Binding this face of the target, a bacterial nucleotidyltransferase, poses a mixed chemical problem. Greasy side chains lie on neighbouring helices, broken by glycines that leave little side chain to grip, and charges of both signs sit around them. A binder must cover the grease while placing polar and charged groups where they find partners. The structures and binding effects described below were all computed; none was measured in a laboratory.

Target sequence: MDVIINAFREATATFAYLACLDLEELKKMLGDERLVDGMQNGRAQKFEYTTELCWKAIKAFLKEQEGIDEASPKKIIKAHYLAGYSTEDDYLLLLDTIEDRNRLSHVYDAETFNSILVRLPGYAALFERVSAQLSKDAG

Starting binder sequence: NDAEDAETIRKIRIAIVSVSILATEHIDLLGLSVDEVEDLFKNALEKARELIEDSGLSDAQKAALRDLLADAREAIEEALAAFKERRARASQ

Here is the predicted structure of the unmutated complex.
Amino acid sequence: MDVIINAFREATATFAYLACLDLEELKKMLGDERLVDGMQNGRAQKFEYTTELCWKAIKAFLKEQEGIDEASPKKIIKAHYLAGYSTEDDYLLLLDTIEDRNRLSHVYDAETFNSILVRLPGYAALFERVSAQLSKDAG
Amino acid sequence: NDAEDAETIRKIRIAIVSVSILATEHIDLLGLSVDEVEDLFKNALEKARELIEDSGLSDAQKAALRDLLADAREAIEEALAAFKERRARASQ
Repeated sequence: MDVIINAFREATATFAYLACLDLEELKKMLGDERLVDGMQNGRAQKFEYTTELCWKAIKAFLKEQEGIDEASPKKIIKAHYLAGYSTEDDYLLLLDTIEDRNRLSHVYDAETFNSILVRLPGYAALFERVSAQLSKDAG
Repeated sequence: NDAEDAETIRKIRIAIVSVSILATEHIDLLGLSVDEVEDLFKNALEKARELIEDSGLSDAQKAALRDLLADAREAIEEALAAFKERRARASQ
């Protein structure tokens, strides 16, 4: 449990950094479009990775703290909420992260890709709240 | 002024850290040749050095940023070496 919660915390920190980057400013400073393109792809990949760690950390937490052993991401997120560990709004946002992570596997158009990227700062704040809750309540 | 200096430092740190993260965690996502990747990171590191030296920051502030850049250069060079080894193995 401690290993996965620590991994989630570390991934959240890097993701939050990437999610809140001003890429227009970065482009101006470094002057290379390949860096900006790389950072966009890096943001998406880190979001997918951090989303996976998030529900896995919640799964491990629920198993140890509540004896709950759900197997699928959405059931794990629901059990976390029903056990009183998240607000309804954060529960719904966690479901949105799963949906957007799945969408990234099928995205071939820039409009859909960019719409997901716009939501990432809100997801970073969400993951920080979840990470803090898991650290506080883990026994 | 102090607020302006702090913002300059923040932007330069973000540029350095971003290039370092791109190299250490996302280098395989660039879709570039080995030569293109080497060129990209060499040029990014030189641009970061120019941002530090061309700034109006104090010597102490520049020294702190130079230390960060040196750490990033080491991490980036290590990531490049690993990347080149992976690409060499994939061609076998």

On the target, Leu18, Leu26, Met29, Leu30, Leu35 and Met39 supplied most of the nonpolar surface, with Tyr17 beside them and Gly38 and Gly42 as the bare spots. Glu25 and Asp32 carried negative charge; Arg34 and Lys46 carried positive charge. The starting binder, a helical minibinder, met this surface mainly with its first helix, which ran from Ile14 through Leu22 to Leu29. Its second helix added Asp39, Leu40 and Lys47. This design was the first incumbent.

**Variant 1: E25R + L29H + L40Y**

This variant combined E25R, L29H and L40Y, and its predicted binding was far weaker than the incumbent's. In the incumbent, binder Glu25 formed a salt bridge with target Lys46, Leu29 lay against Gln45, and Leu40 covered Asp32, Arg34 and Leu35. The variant's complex was not modelled confidently enough to read new contacts. Arginine at 25 would put positive charge near Lys46, a plausible contributor, but the three changes were not separated. The incumbent stayed.

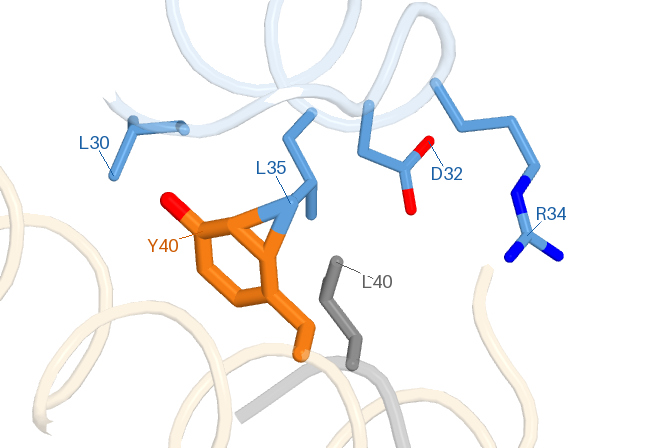
The L40Y change near target Leu30, Asp32, Arg34 and Leu35, with the old side chain in gray, the new one in orange and target residues in blue. These views use one predicted model apiece and draw its polar contacts as dashes; the discussion ignores those that don't recur across predictions.

**Variant 2: H26F**

The single change H26F, in the first helix, was superior by the score and became the incumbent. Binder His26 had touched target Gly42 and hydrogen bonded to Gln45. Phe26 gave up that hydrogen bond but lay against Leu18, Gly42 and the Lys46 side chain. The likely reason is that a nonpolar aromatic ring suited this largely nonpolar patch better than the more polar imidazole.

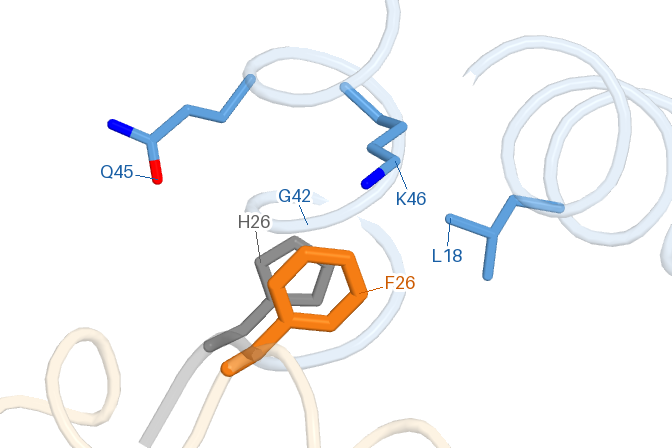
The H26F change near target Leu18, Gly42, Gln45 and Lys46.

**Variant 3: G31N + L51M + R73E**

G31N, L51M and R73E were made together, in a loop, the second helix and the third helix. The variant ranked higher than the incumbent, and all three changes were carried forward. Neither residue 31 nor residue 73 had a steady target contact before or after, and Met51 kept the contact with target Met29 that Leu51 had made. Elsewhere, the salt bridge to target Glu25 passed from binder Lys11 to Arg10, while binder Glu7 came near the same glutamate. These contacts do not explain the gain or show which change produced it.

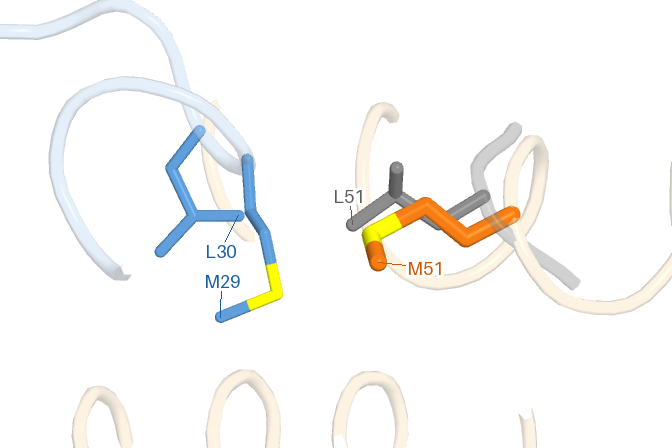
The L51M change near target Met29 and Leu30.

**Variant 4: A15M + V17M + K47R**

Here A15M and V17M altered the first helix and K47R the second. The combination was inferior by the score, so the incumbent was retained. Met15 reached target Met29 as well as Leu30, which Ala15 had already touched, and Met17 kept the contact with Tyr17. Arg47 exchanged nonpolar contact with Met29 and Leu30 for a hydrogen bond to the backbone of Met29. That exchange may have cost some nonpolar cover, but the trial could not assign the loss to any one change.

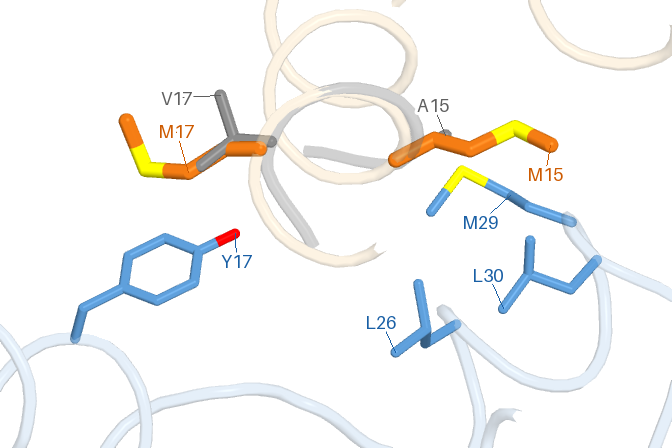
The A15M and V17M changes near target Tyr17, Leu26, Met29 and Leu30.

**Variant 5: F26W + A44V + K47R**

F26W was joined by A44V and K47R on the second helix. Predicted binding was much weaker, and none of the changes was kept. Trp26 still touched target Leu18 and Gly42 and added Met39; Val44 made firmer contact with Leu30 than Ala44 had; Arg47 hydrogen bonded to the backbone of Met29 and stayed against Leu30. On paper these contacts looked at least as good, so they do not account for the large drop. The greater bulk of tryptophan may have fitted poorly, though the trial did not isolate it.

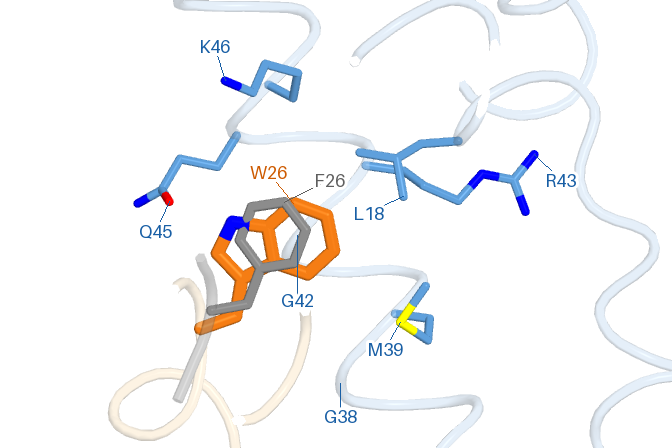
The F26W change near target Leu18, Gly38, Met39, Gly42, Arg43, Gln45 and Lys46.

**Variant 6: E7L + K47R + A48R**

E7L changed the start of the first helix, while K47R and A48R changed neighbouring positions on the second. Together they were predicted to be strongly deleterious, and the incumbent stood. Leu7 removed a negative charge from near target Glu25 but found no steady contact. Arg47 lost the contacts of Lys47 with Met29 and Leu30, while Arg48 hydrogen bonded to the backbone of Met29. Binder Ala15 also lost Leu30, and Ser18 lost both its hydrogen bond to Tyr17 and its contact with Leu26. The loss of nonpolar contact around Leu30 probably contributed, whichever change caused it.

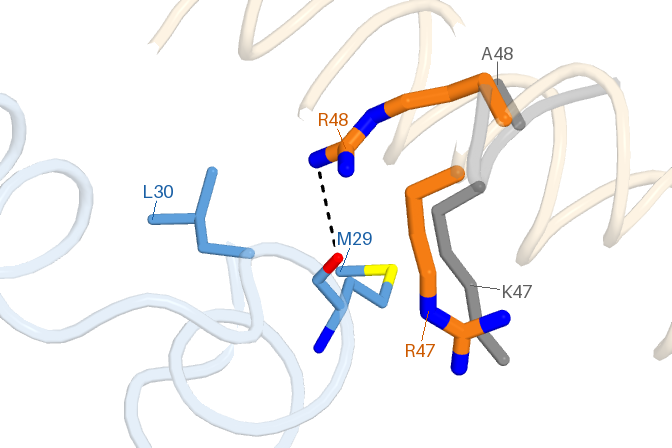
The K47R and A48R changes near target Met29 and Leu30.

**Variant 7: K47R**

Tested alone, K47R was predicted to be neutral, and the incumbent was left unchanged. Lys47 had lain against target Met29 and Leu30; Arg47 kept Leu30 and hydrogen bonded to the backbone of Met29. Both side chains are long and positively charged, which probably explains why one could stand in for the other.

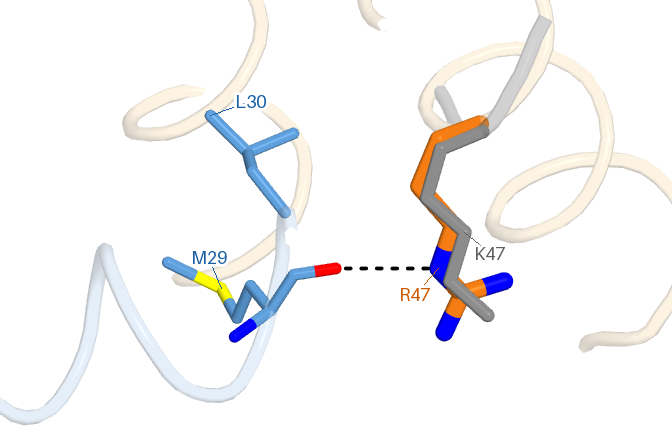
The K47R change near target Met29 and Leu30.

**Variant 8: L22R + F26L + L30F**

All three changes, L22R, F26L and L30F, fell near the end of the first helix. The variant ranked far lower than the incumbent, which was kept. Leu22 had covered target Leu35, Gly38 and Met39, Phe26 had covered Leu18 and Gly42, and Leu30 had only grazed Arg34 and Gly38. No trustworthy new contacts could be read from the model. Placing a charged arginine where Leu22 had met nonpolar side chains is a likely part of the problem, but the effects were not separated.

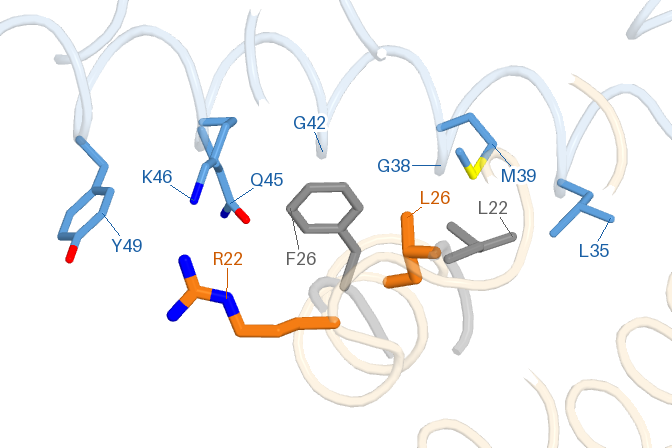
The F26L and L22R changes near target Leu35, Gly38, Met39, Gly42, Gln45, Lys46 and Tyr49.

**Variant 9: D39S**

D39S, on the second helix, scored about level with the incumbent and was not adopted. Asp39 had formed a salt bridge with target Arg34; Ser39, which is uncharged, made no steady contact. The salt bridge therefore seemed to add little to predicted binding, perhaps because such a pair must give up water to form.

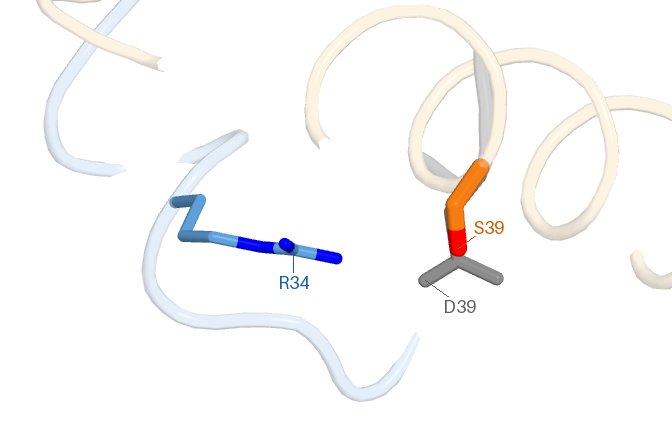
The D39S change near target Arg34.

**Variant 10: E85A**

The third-helix change E85A had no appreciable predicted effect, and the incumbent remained in place. Neither Glu85 nor Ala85 had a steady contact with the target. A neutral result is what would be expected of a position away from the interface.

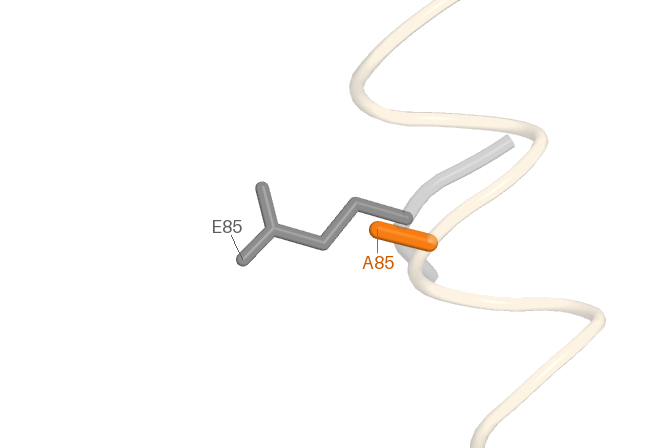
The E85A change, with no target residue close enough to be drawn.

**Variant 11: S18L**

With S18L, in the middle of the first helix, the predicted effect was strongly negative, and Ser18 was retained. Ser18 had hydrogen bonded to target Tyr17 and touched Leu26. Leu18 in the binder gained contact with target Leu21 and kept Leu26, but could not replace the hydrogen bond. The backbone of binder Leu29 also gained a hydrogen bond to Asn41. The extra nonpolar contact evidently did not compensate, perhaps because leucine was too large here as well as unable to hydrogen bond through its side chain.

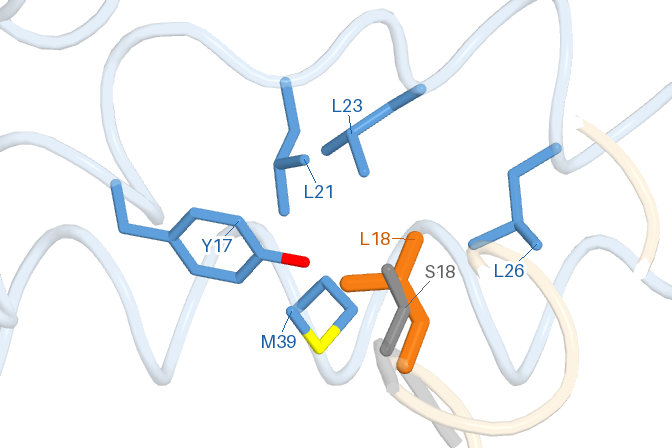
The S18L change near target Tyr17, Leu21, Leu23, Leu26 and Met39.

**Variant 12: A15M + V17M + A48L**

A15M and V17M returned, this time with A48L on the second helix. This variant was superior by the score, and all three changes entered the incumbent. Met15 lay against target Glu25 and Met29, Met17 kept Tyr17, and Leu48 gained contact with Leu30 where Ala48 had none. The salt bridge to Glu25 moved from binder Arg10 back to Lys11. Leu48's added nonpolar cover is a plausible source of the gain, but A48L was never tested alone.

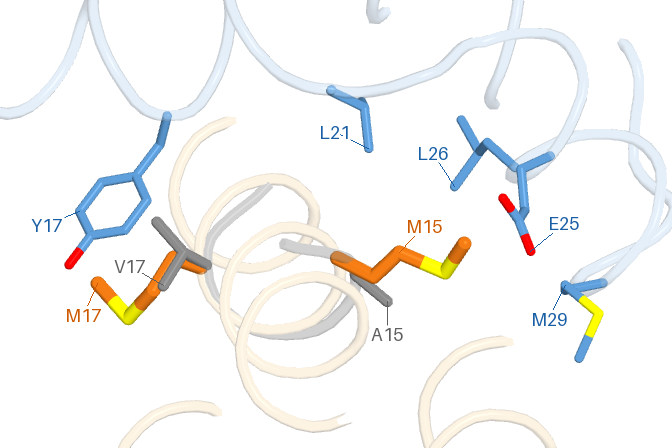
The A15M and V17M changes near target Tyr17, Leu21, Glu25, Leu26 and Met29, with the old binder laid onto the new pose.

**Variant 13: N1G + I14K + S18A**

N1G altered the binder's first residue, while I14K and S18A altered the first helix. Predicted binding was far weaker, and the incumbent was unchanged. Residue 1 made no steady contact in either form. Ile14 had covered target Tyr17, Cys20 and Leu21, whereas Lys14 only brushed Tyr17 and Leu21. Ala18 kept Leu21 but lost Met39 and the side-chain hydrogen bond to the backbone of Tyr17. Swapping a nonpolar side chain for a charged one at 14 probably hurt, although S18A may have shared the cost.

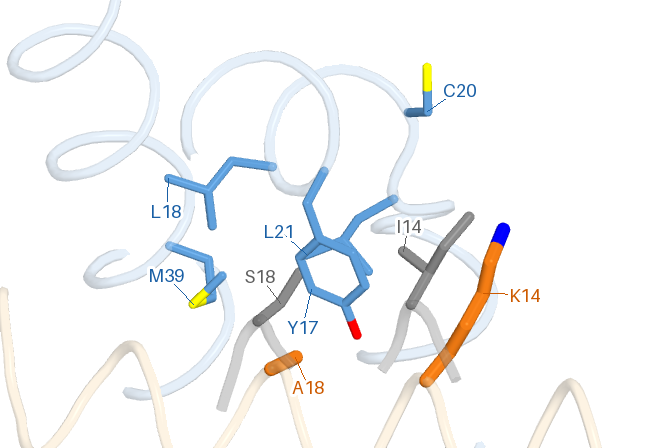
The S18A and I14K changes near target Tyr17, Leu18, Cys20, Leu21 and Met39.

**Variant 14: F26V**

F26V, tried by itself, was predicted to be highly deleterious, so Phe26 stayed. Phe26 had touched target Gly42 and Lys46; Val26 kept only Gly42. Binder Leu30 gained Gly38, while Leu48 lost Leu30. The smaller, nonaromatic side chain probably left this patch poorly covered.

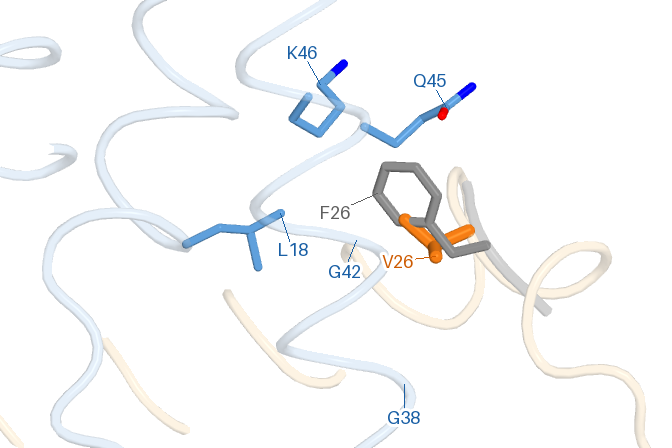
The F26V change near target Leu18, Gly38, Gly42, Gln45 and Lys46.

**Variant 15: L29Q**

L29Q, near the end of the first helix, was about equal to the incumbent by the score and was not carried forward. Leu29 had lain against target Gln45, and Gln29 hydrogen bonded to it instead. Binder Lys11 lost some contact with Glu25. The new polar pairing may simply have offset the lost nonpolar contact.

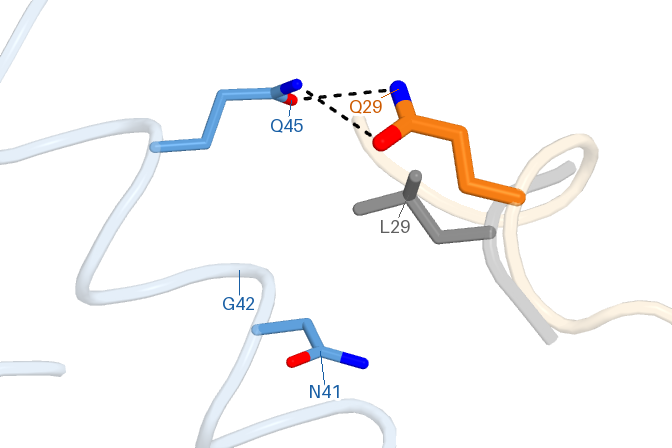
The L29Q change near target Asn41, Gly42 and Gln45.

**Variant 16: I14F + S18A + A90R**

I14F and S18A changed the first helix, and A90R the far end of the third. The variant was much inferior by the score, leaving the incumbent in place. Phe14 kept target Leu21 but lost Tyr17 and Cys20. Ala18 retained only marginal contacts and lost the hydrogen bond to the backbone of Tyr17. Arg90, like Ala90, touched nothing steadily. Phenylalanine's larger, flat side chain may have suited the space around Ile14 poorly, but S18A was changed at the same time.

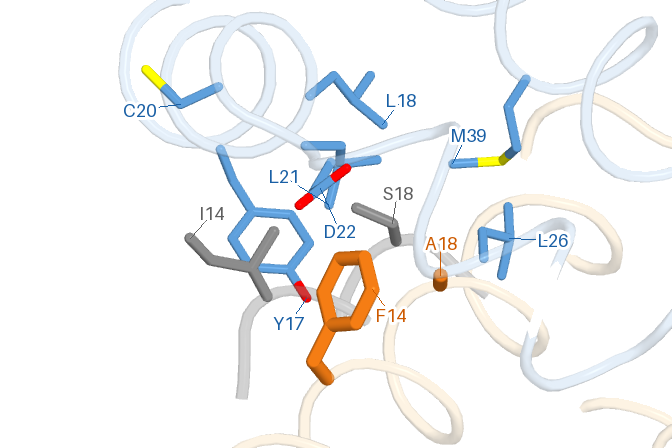
The I14F and S18A changes near target Tyr17, Leu18, Cys20, Leu21, Asp22, Leu26 and Met39.

**Variant 17: L22V + F26L + L40D**

L22V and F26L trimmed the first helix, and L40D put a charge on the second. Predicted binding fell sharply, and the incumbent was kept. Val22 lost target Gly38, Leu26 lost Lys46, and Asp40 gave up contact with Arg34 and Leu35 while sitting near the like-charged Asp32. That repulsion is one probable cause, alongside the lost nonpolar cover; the trial did not apportion the loss.

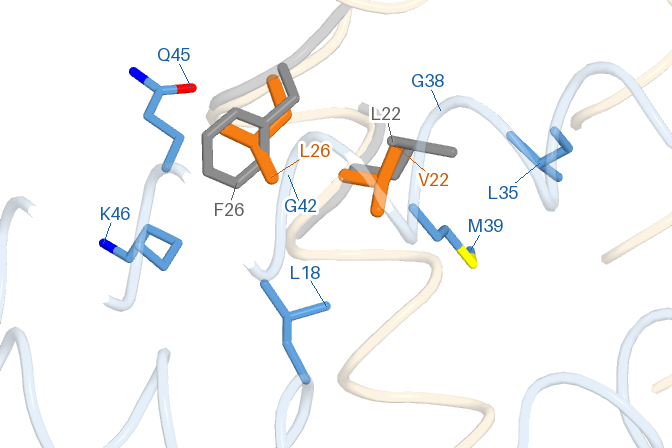
The F26L and L22V changes near target Leu18, Leu35, Gly38, Met39, Gly42, Gln45 and Lys46.

**The overall best design**

The best design overall was the incumbent set by variant 12, carrying H26F, G31N, L51M, R73E, A15M, V17M and A48L. Its predicted binding was far stronger than that of the starting design, and its interface was modelled confidently.

Final binder sequence: NDAEDAETIRKIRIMIMSVSILATEFIDLLNLSVDEVEDLFKNALEKLREMIEDSGLSDAQKAALRDLLADAEEAIEEALAAFKERRARASQ

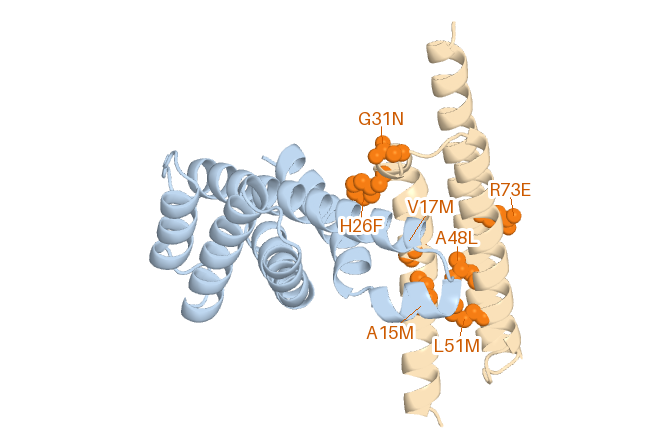
The whole final complex, with the target in pale blue, the binder in pale orange and the side chains that differ from the start as orange spheres.

**What this target wants from a binder**

The predictions favor a first helix that carries most of the interface. The clearest preference was at position 26, beside target Leu18, Gly42 and Lys46: phenylalanine outranked histidine, and valine alone was much worse. Tryptophan and leucine also fared badly there, but only in combinations. Position 18 favored a small polar serine that could hydrogen bond to Tyr17. Leucine alone was strongly unfavorable, while alanine was tested only alongside changes at 14.

Nonpolar, nonaromatic side chains look advisable at 14, 22 and 40. Lysine or phenylalanine at 14, arginine or valine at 22, and tyrosine or aspartate at 40 all appeared in poor variants, though never alone. Methionines at 15 and 17 ranked well with leucine at 48 and poorly with arginine at 47, so their own value remains unsettled. Leucine at 48 is worth keeping for its contact with Leu30, and methionine at 51 was accepted without being isolated.

Some positions were tolerant. Lysine and arginine were interchangeable at 47 when tested alone, as were leucine and glutamine at 29; losing the charge at 39 or 85 also made little difference. For charged positions, the cautious choice is to keep Glu25 facing target Lys46 and a positive residue near target Glu25. The predictions advise most clearly against shrinking Phe26 to valine or enlarging Ser18 to leucine, and more tentatively against placing charge where the binder covers the target's nonpolar side chains.